The target is a BAG domain-containing protein from Chromatiaceae.

Target sequence: MSMPAIQEQFPTTQVHSIESSPSTHDGSDHEQGWGLQRQQIAQHLLRDVETQRLPEALAIRKQVFSGEPITTAESDILAQMVKTVDQAAALMDDEQDLGNVRRGVAKLRDEILARASLN

Starting nanobody: QVQLVESGGGLVQAGGSLRLSCVVSGSISSNNIMGWYRQAPGKQRELVAAILNDSNTLYVDSVKGRFTISKDNAKKTVYLQMNSLKPEDTADYFCNLIQVGDPISEVWGQGTQVTVSS

Structure prediction before any mutation:
């Protein structure tokens, strides 16, 4: 099963190219220093999605689309992927860059669960 | 209202160990981030370690392999096990809770001092 549409929503360079946004730096020393640390956490979360959670979700998709039922553990994996992207988006001032990612992982989860309900 | 209380700091010789605790009072959302931060005199507060979703953890490079963050959900407590302590680890250590929601909320503890003597 190909993954190109999902990977296009999570380019590795997009995660690493997330740096200062003018809207995150309103001149407050507290917010400037804190914003950088939040971005470090968000970048970690997005790398985790890219390298671990999304591949797991796509493996579940392949299994479910081949006709197998979804397990509770697999359903939890999908929920955690979406939760992780929501954490990253909440920490970023730059929500527009993550809006497509959030919608993409939610659509992937919904597609898998919808197909599983037919199996 | 949510409050965080740190404990476990103190004076320790280089090479020694300390275990910090952070007890949360109040309600915690199911989607949250907890972490430990530190601030040395004259420096900005910096991330040390965070415990994220699914036991996922994050460490700053200078503490990797020496510090371990963990949590006990039943006790609403987050720990930082600090081994092989160095004088450079001397700082005030703060617990932080971020609750993911709309809006996001953030709470800090009062801090606990760690002093590592050479």
């Amino acid at each position: 099963m190909s993954m190109p549409a999902i990977q296009e929503q999570f380019p590795t360079t997009q995660v690493h190219s997330i740096e200062s946004s003018p809207s995150t730096h309103d001149g407050s020393d507290h917010e400037q220093g804190w914003g950088l640390q939040r971005q470090q956490i968000a970048q970690h979360l997005l790398r985790d999605v890219e390298t671990q959670r999304l591949p797991e979700a796509l493996a579940i998709r392949k299994q479910v689309f081949s006709g197998e039922p979804i397990t509770t553990a697999e359903s939890d994996i999908l929920a955690q992927m979406v939760k992780t992207v929501d954490q990253a988006a909440a920490l970023m001032d730059d929500e527009q860059d993550l809006g497509n990612v959030r919608r993409g992982v939610a659509k992937l989860r919904d597609e898998i669960l919808a197909r599983a309900s037919l199996n | 209202q949510v409050q965080l209380v740190e404990s476990g700091g103190g004076l320790v010789q280089a090479g020694g160990s300390l275990r910090l605790s952070c007890v949360v009072s109040g309600s915690i959302s199911s989607n949250n981030i907890m972490g430990w931060y530190r601030q040395a005199p004259g420096k900005q507060r910096e991330l040390v370690a965070a415990i994220l979703n699914d036991s996922n953890t994050l460490y700053v490079d200078s503490v990797k392999g020496r510090f371990t963050i963990s949590k006990d959900n039943a006790k609403k407590t987050v720990y930082l096990q600090m081994n092989s302590l160095k004088p450079e680890d001397t700082a005030d250590y703060f617990c932080n809770l971020i609750q993911v929601g709309d809006p996001i909320s953030e709470v800090w503890g009062q801090g606990t001092q760690v002093t590592v003597s050479s």

All structures here are modelled, so every effect on binding is a prediction rather than a measurement.

In the first step, the binder bearing N31K and L58Q (numbered sequentially along the chain) is predicted to fall far short of the starting design, our reference until something beats it. Asn31 in CDR1 hydrogen-bonds to target Gln87 and rests on Lys83, while Leu58 in CDR2 covers target Ile41 and His44. The variant has no reliable pose. A lysine beside target Lys83 and a polar group over Ile41 could each be costly.

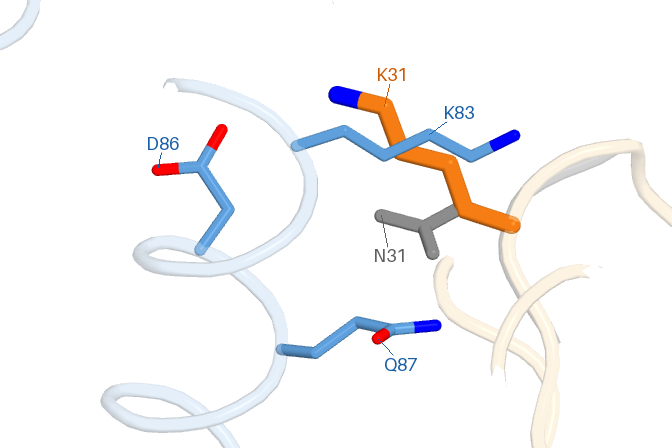
N31K laid onto the earlier pose, with the old side chain gray, the new one orange, and target Lys83, Asp86 and Gln87 blue. Only one of the repeated predictions is pictured each time, with dashes for its possible hydrogen bonds; only those that persist from model to model count as bonds in the text.

With L52T and V100L, the modelled interface is likely better than the reference's. Binder Thr52 only grazes target Leu45, where the leucine packed, but Leu100 in CDR3 keeps valine's contact with target Gln87 and also reaches Leu91. Target Gln87 gains a hydrogen bond from binder Asn53 while losing contacts with Asn32 and Ile33. The added hydrophobic reach may explain the gain, though the swaps are not separated. Both enter the reference.

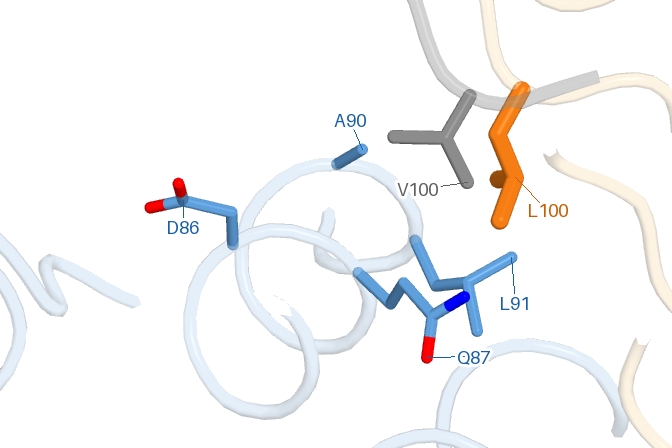
V100L beside target Gln87, Ala90 and Leu91.

The L100W variant is expected to bind less tightly than the reference. Tryptophan keeps leucine's contacts with target Gln87 and Leu91 and adds a hydrogen bond to the Gln87 backbone. However, binder Ile33 loses target Leu91, and binder Tyr37 loses target Trp34. The large ring seems to fit at the expense of packing elsewhere, so leucine stays.

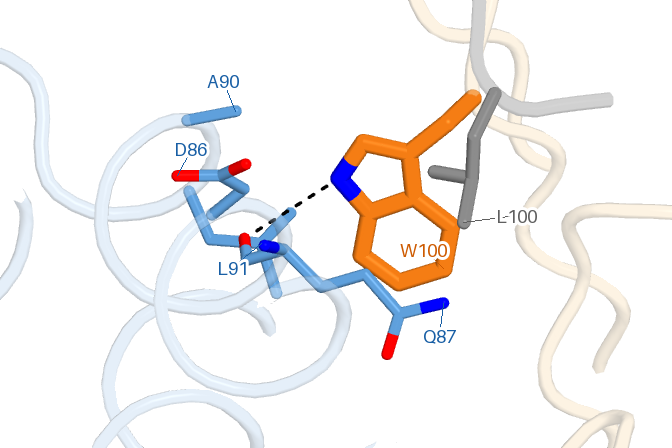
L100W beside target Gln87, Ala90 and Leu91.

The affinity of the D54P and L100E variant is estimated to be far below the reference's. Binder Asp54 normally lies against target Gln80 and forms a salt bridge with Lys83. Proline removes that charge and constrains the loop, while glutamate puts a charge where leucine met target Leu91. Either could hurt, but no dependable pose emerges to check.

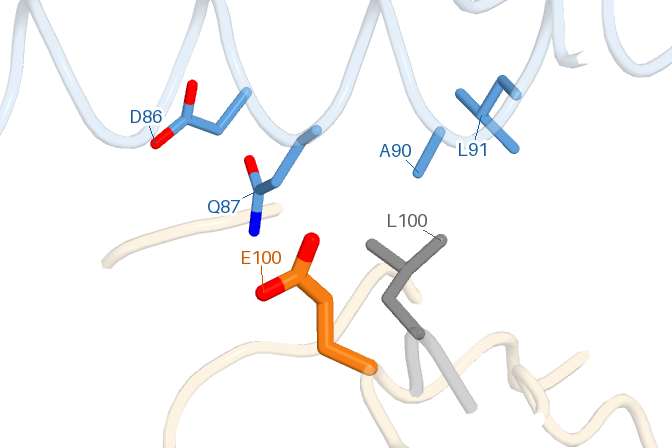
L100E with target Asp86, Gln87 and Leu91.

For T57I with L100G, the computed verdict is a badly impaired binder. Binder Thr57 bonds to target His44 through its backbone, which isoleucine could in principle preserve. Glycine removes the side chain covering target Gln87 and Leu91 and may loosen CDR3. With the pose uncertain, neither swap can be singled out.

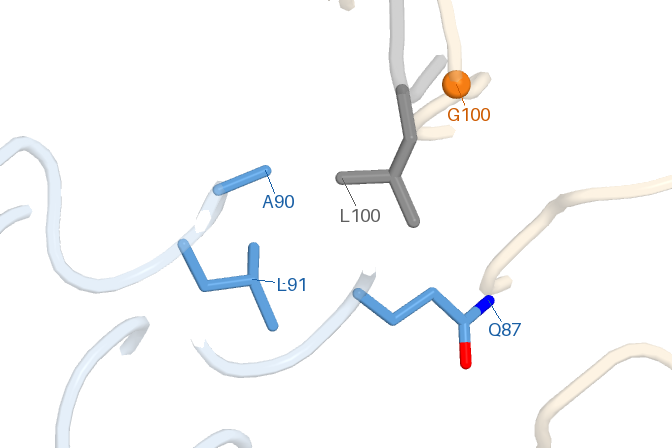
L100G with target Gln87, Ala90 and Leu91.

The binder bearing N31H and D54T greatly underperforms the reference in the prediction. The swaps replace Asn31, which hydrogen-bonds to target Gln87, and Asp54, which pairs with target Lys83. The variant finds no convincing placement, perhaps because neighbouring polar contacts are disturbed together.

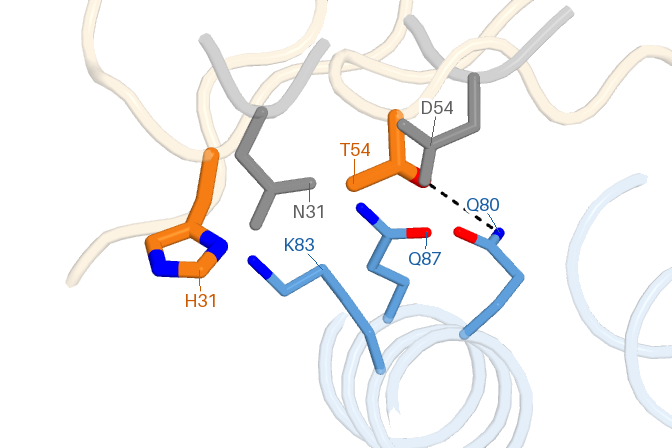
D54T and N31H with target Gln80, Lys83 and Gln87.

The predicted interface with L58V and I98M likely improves on the reference. Binder Val58 gives up target Ile41 but keeps His44. Binder Met98 retains isoleucine's contact with target Leu91 and extends to Arg38, and binder Ile104 moves from target Ala90 onto that same pair, while Leu100 in the binder leaves Leu91. A long, flexible side chain may suit the space between these target residues. Both swaps are carried forward.

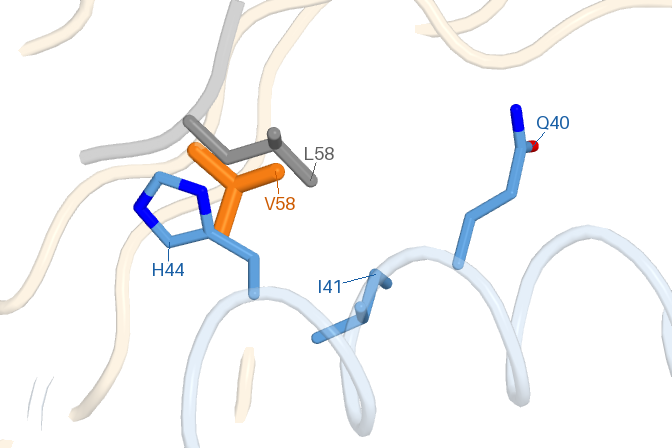
L58V beside target Gln40, Ile41 and His44.

The A50M variant is expected to bind much less tightly than the reference. Binder Ala50 sits against target Ile41, and methionine reaches Leu45 as well. But the pose shifts, with binder Leu47 losing target Ile41 and binder Ile104 losing target Leu91. There is probably room for only a small side chain here, and alanine stays.

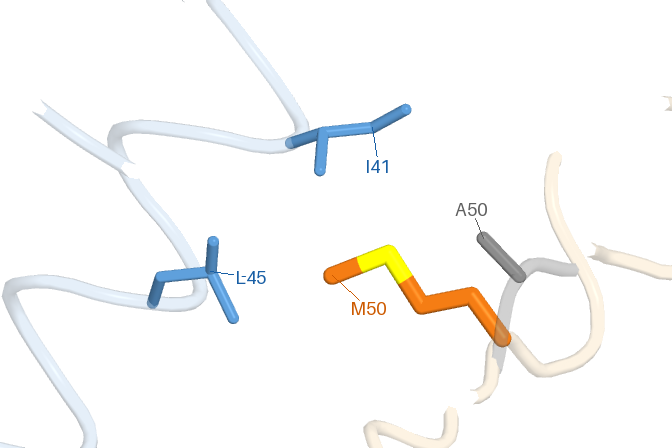
A50M with target Ile41 and Leu45.

With D54T alone, estimated affinity is close to that of the reference, which is kept. Threonine gives up the salt bridge to target Lys83 and merely brushes Gln80, Lys83 and Gln87. That bridge therefore looks dispensable, which points to N31H, or the combination, in the earlier paired loss, although the background has since changed.

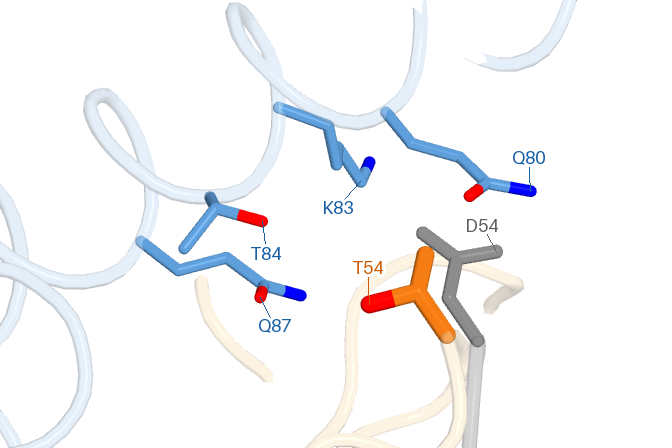
D54T with target Gln80, Lys83 and Gln87.

The step combining D54T, V58F and Q99E gives a predicted verdict of an equivalent binder. The bridge to target Lys83 goes again, binder Phe58 rests on target His44 as valine did, and binder Asn56 gains a hydrogen bond to that histidine. Binder position 99 makes no lasting contact with either side chain. The reference is unchanged.

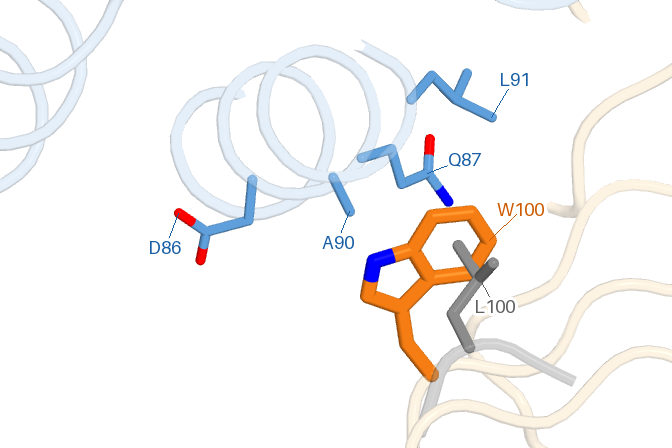
L100W with target Gln87, Ala90 and Leu91.

That tryptophan swap belongs to the step that comes just before this triple one, made from the same reference: the binder bearing T57V and L100W is predicted to underperform it. Binder Val57 keeps the backbone bond to target His44, and Trp100 adds target Ala90 to its Gln87 contact. Binder Ile33 again loses target Leu91, suggesting that tryptophan crowds this patch. Neither swap is kept.

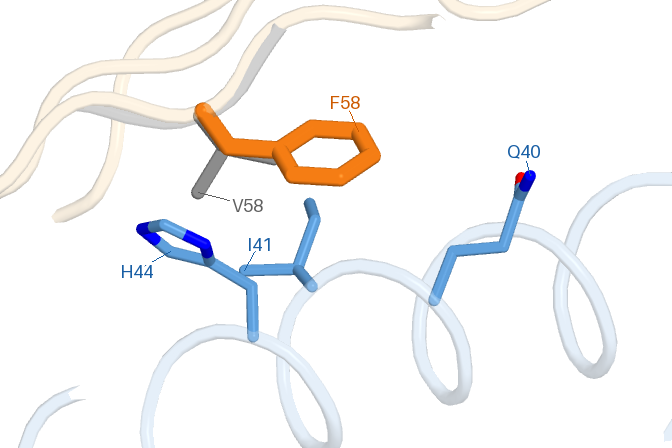
V58F from the triple swap, with target Gln40, Ile41 and His44.

With N53W and T57L, the modelled interface is likely far worse than the reference's. Binder Asn53's hydrogen bond to target Gln87 and Thr57's backbone bond to target His44 both vanish, and neither replacement holds a contact. Binder Asp54 also loses target Lys83. A bulky ring seems a poor substitute for a short polar group, though the leucine may contribute.

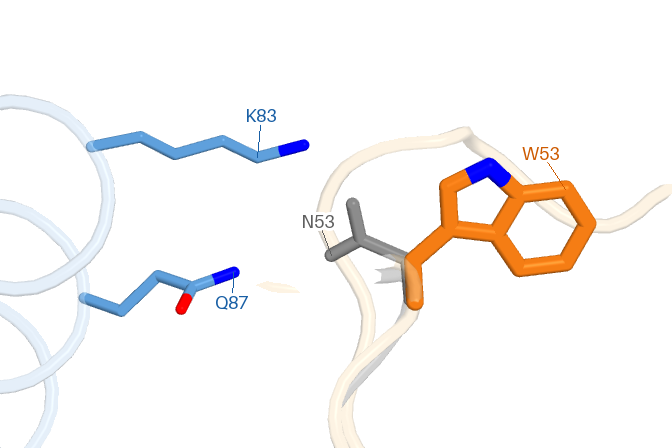
N53W with target Lys83 and Gln87.

The M98A variant should, by prediction, bind far less tightly than the reference. Alanine reaches neither target Arg38 nor Leu91, and more distant contacts lapse too, including binder Arg45 on target Trp34 and binder Asn56 on target Leu45. This single swap argues that methionine's bulk helps seat the whole nanobody.

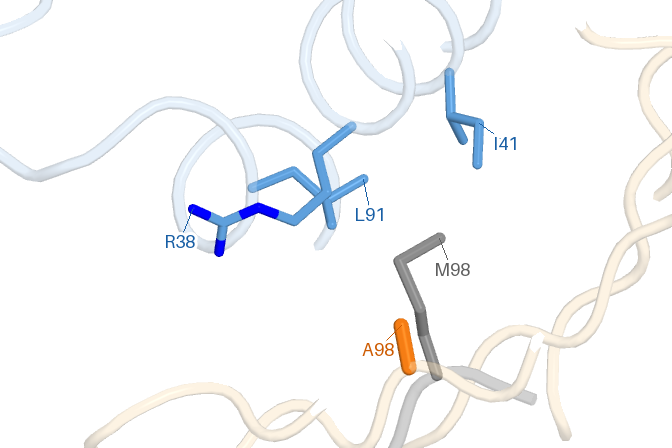
M98A with target Arg38, Ile41 and Leu91.

The E106D variant's affinity is estimated to be much lower than the reference's. The salt bridge to target Arg38 survives, but the pose moves: binder Asn56 loses target Leu45 and Asp48, and binder Arg45 leaves target Trp34. The shorter acid may pull the nanobody out of position to keep its partner, and the contacts gained elsewhere do not appear to compensate.

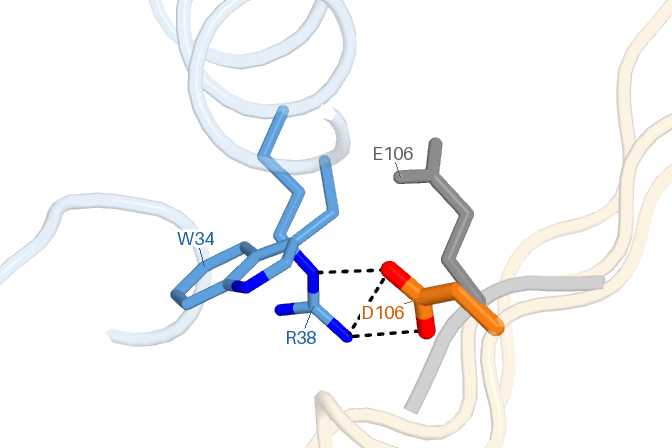
E106D with target Trp34 and Arg38, the old binder laid onto the new pose.

For N56K with V58P, the computed verdict is a severely impaired binder. Binder Asn56 packs against target Leu45 and hydrogen-bonds to Asp48, whereas lysine lies against the like-charged target Arg53. Binder Pro58 still touches target His44, but the pose shifts and packing on target Ile41, Leu91 and Trp34 is reduced. Lost polar bonding or backbone strain from proline could be responsible.

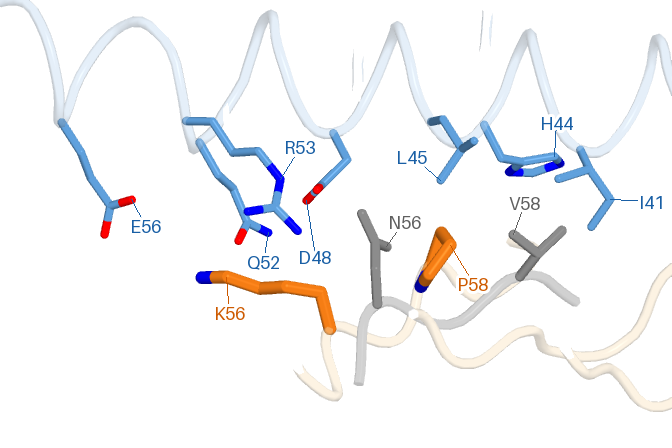
N56K and V58P with target His44, Leu45, Asp48 and Arg53.

The binder bearing N53D is predicted to outperform the reference. Aspartate keeps asparagine's hydrogen bond to target Gln87 and takes over the salt bridge to Lys83 from binder Asp54. With nearly the same shape and an added charge, one side chain now serves both partners, apparently outweighing the loss of binder Thr57's backbone bond to target His44. This becomes the reference.

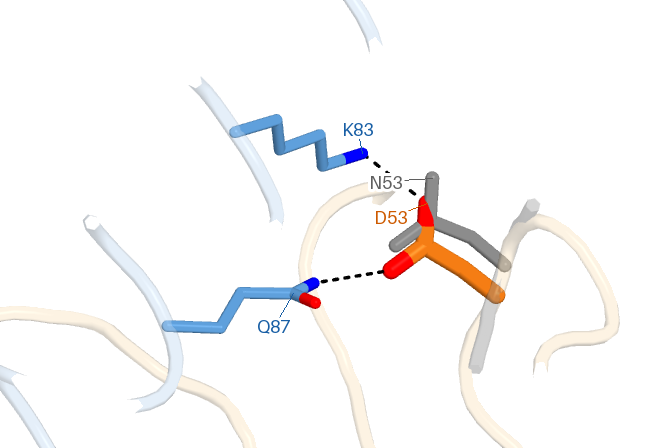
N53D with target Lys83 and Gln87.

With S30D, T57R and V58F, the predicted interface is likely better than the reference's. Binder Asp30 keeps serine's backbone bond to target Lys83, Arg57 restores the backbone bond to target His44, and Phe58 covers target Gln40 as well as His44. Binder Asp54 now pairs with target Arg53 and hydrogen-bonds to Gln80. V58F also appeared in a neutral combination, and no single swap can take the credit. All three are kept.

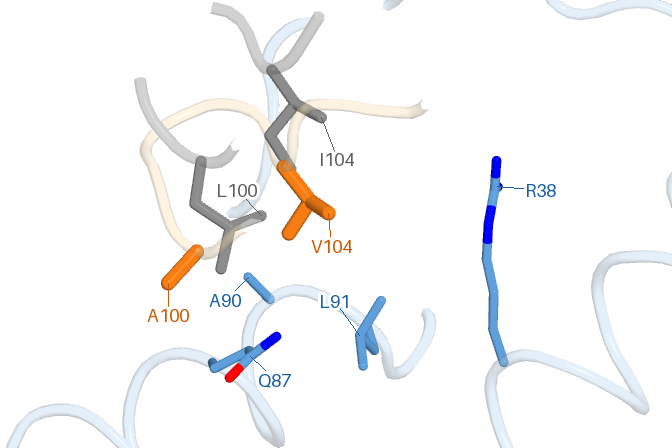
I104V and L100A with target Arg38, Gln87, Ala90 and Leu91.

Those CDR3 swaps belong to the step just before, also made from the N53D reference: the I33D, L100A and I104V variant is expected to bind far less tightly. It puts a charge where binder Ile33 meets target Leu91 and trims the side chains covering target Gln87, Arg38 and Leu91. No trustworthy pose results, plausibly because the hydrophobic cluster is stripped away, and none of these swaps is kept.

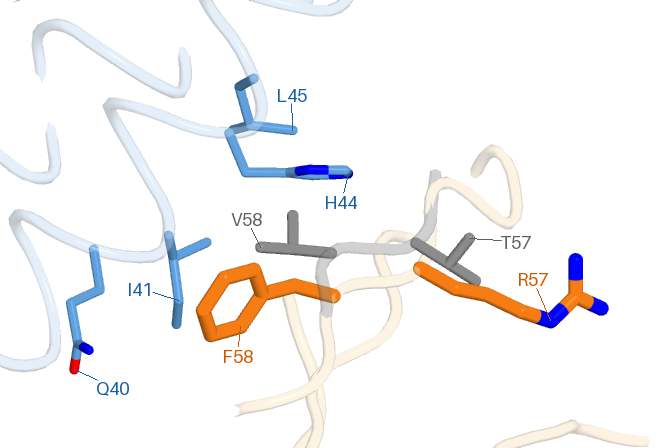
V58F and T57R with target Gln40, Ile41, His44 and Leu45.

The best design overall carries S30D, L52T, N53D, T57R, L58F, I98M and V100L. It is predicted to bind far better than the start, with a confidently modelled interface.

Final sequence: QVQLVESGGGLVQAGGSLRLSCVVSGSISDNNIMGWYRQAPGKQRELVAAITDDSNRFYVDSVKGRFTISKDNAKKTVYLQMNSLKPEDTADYFCNLMQLGDPISEVWGQGTQVTVSS

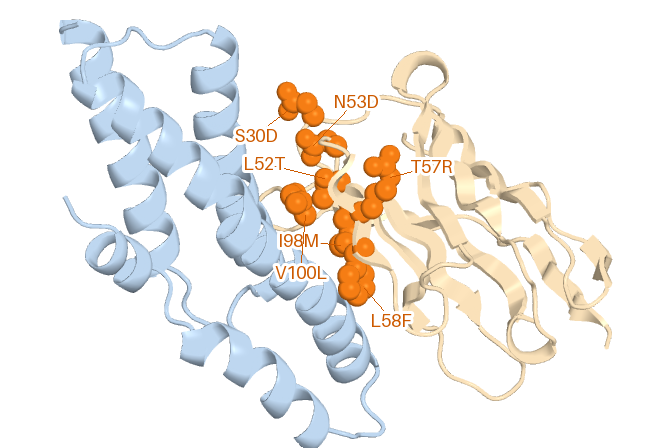
The final complex, with the target pale blue, the binder pale orange, and side chains that differ from the start as orange spheres.

The predictions favor a binder that covers target Leu91, Arg38 and Gln87 with medium-sized hydrophobic side chains: Ile33, Met98, Leu100 and Ile104. Binder Glu106 needs its full length to meet target Arg38, while framework Tyr37, Arg45, Leu47 and Trp108 lie over target Trp34, Gln37 and Ile41. The polar surface prefers short polar partners, with binder Asn31 and Asp53 at target Lys83 and Gln87, and binder Asn56 at target His44 and Asp48. Binder position 58 accepts leucine, valine or phenylalanine over target His44, and position 57 contributes through its backbone.

In the binder, the predictions disfavor methionine's bulk at 50, tryptophan at 100, and shortening at 98 or 106. Less certainly, since these came in combinations, they also disfavor charges in the hydrophobic cluster, prolines in CDR2, and replacing Asn31 or Asn56.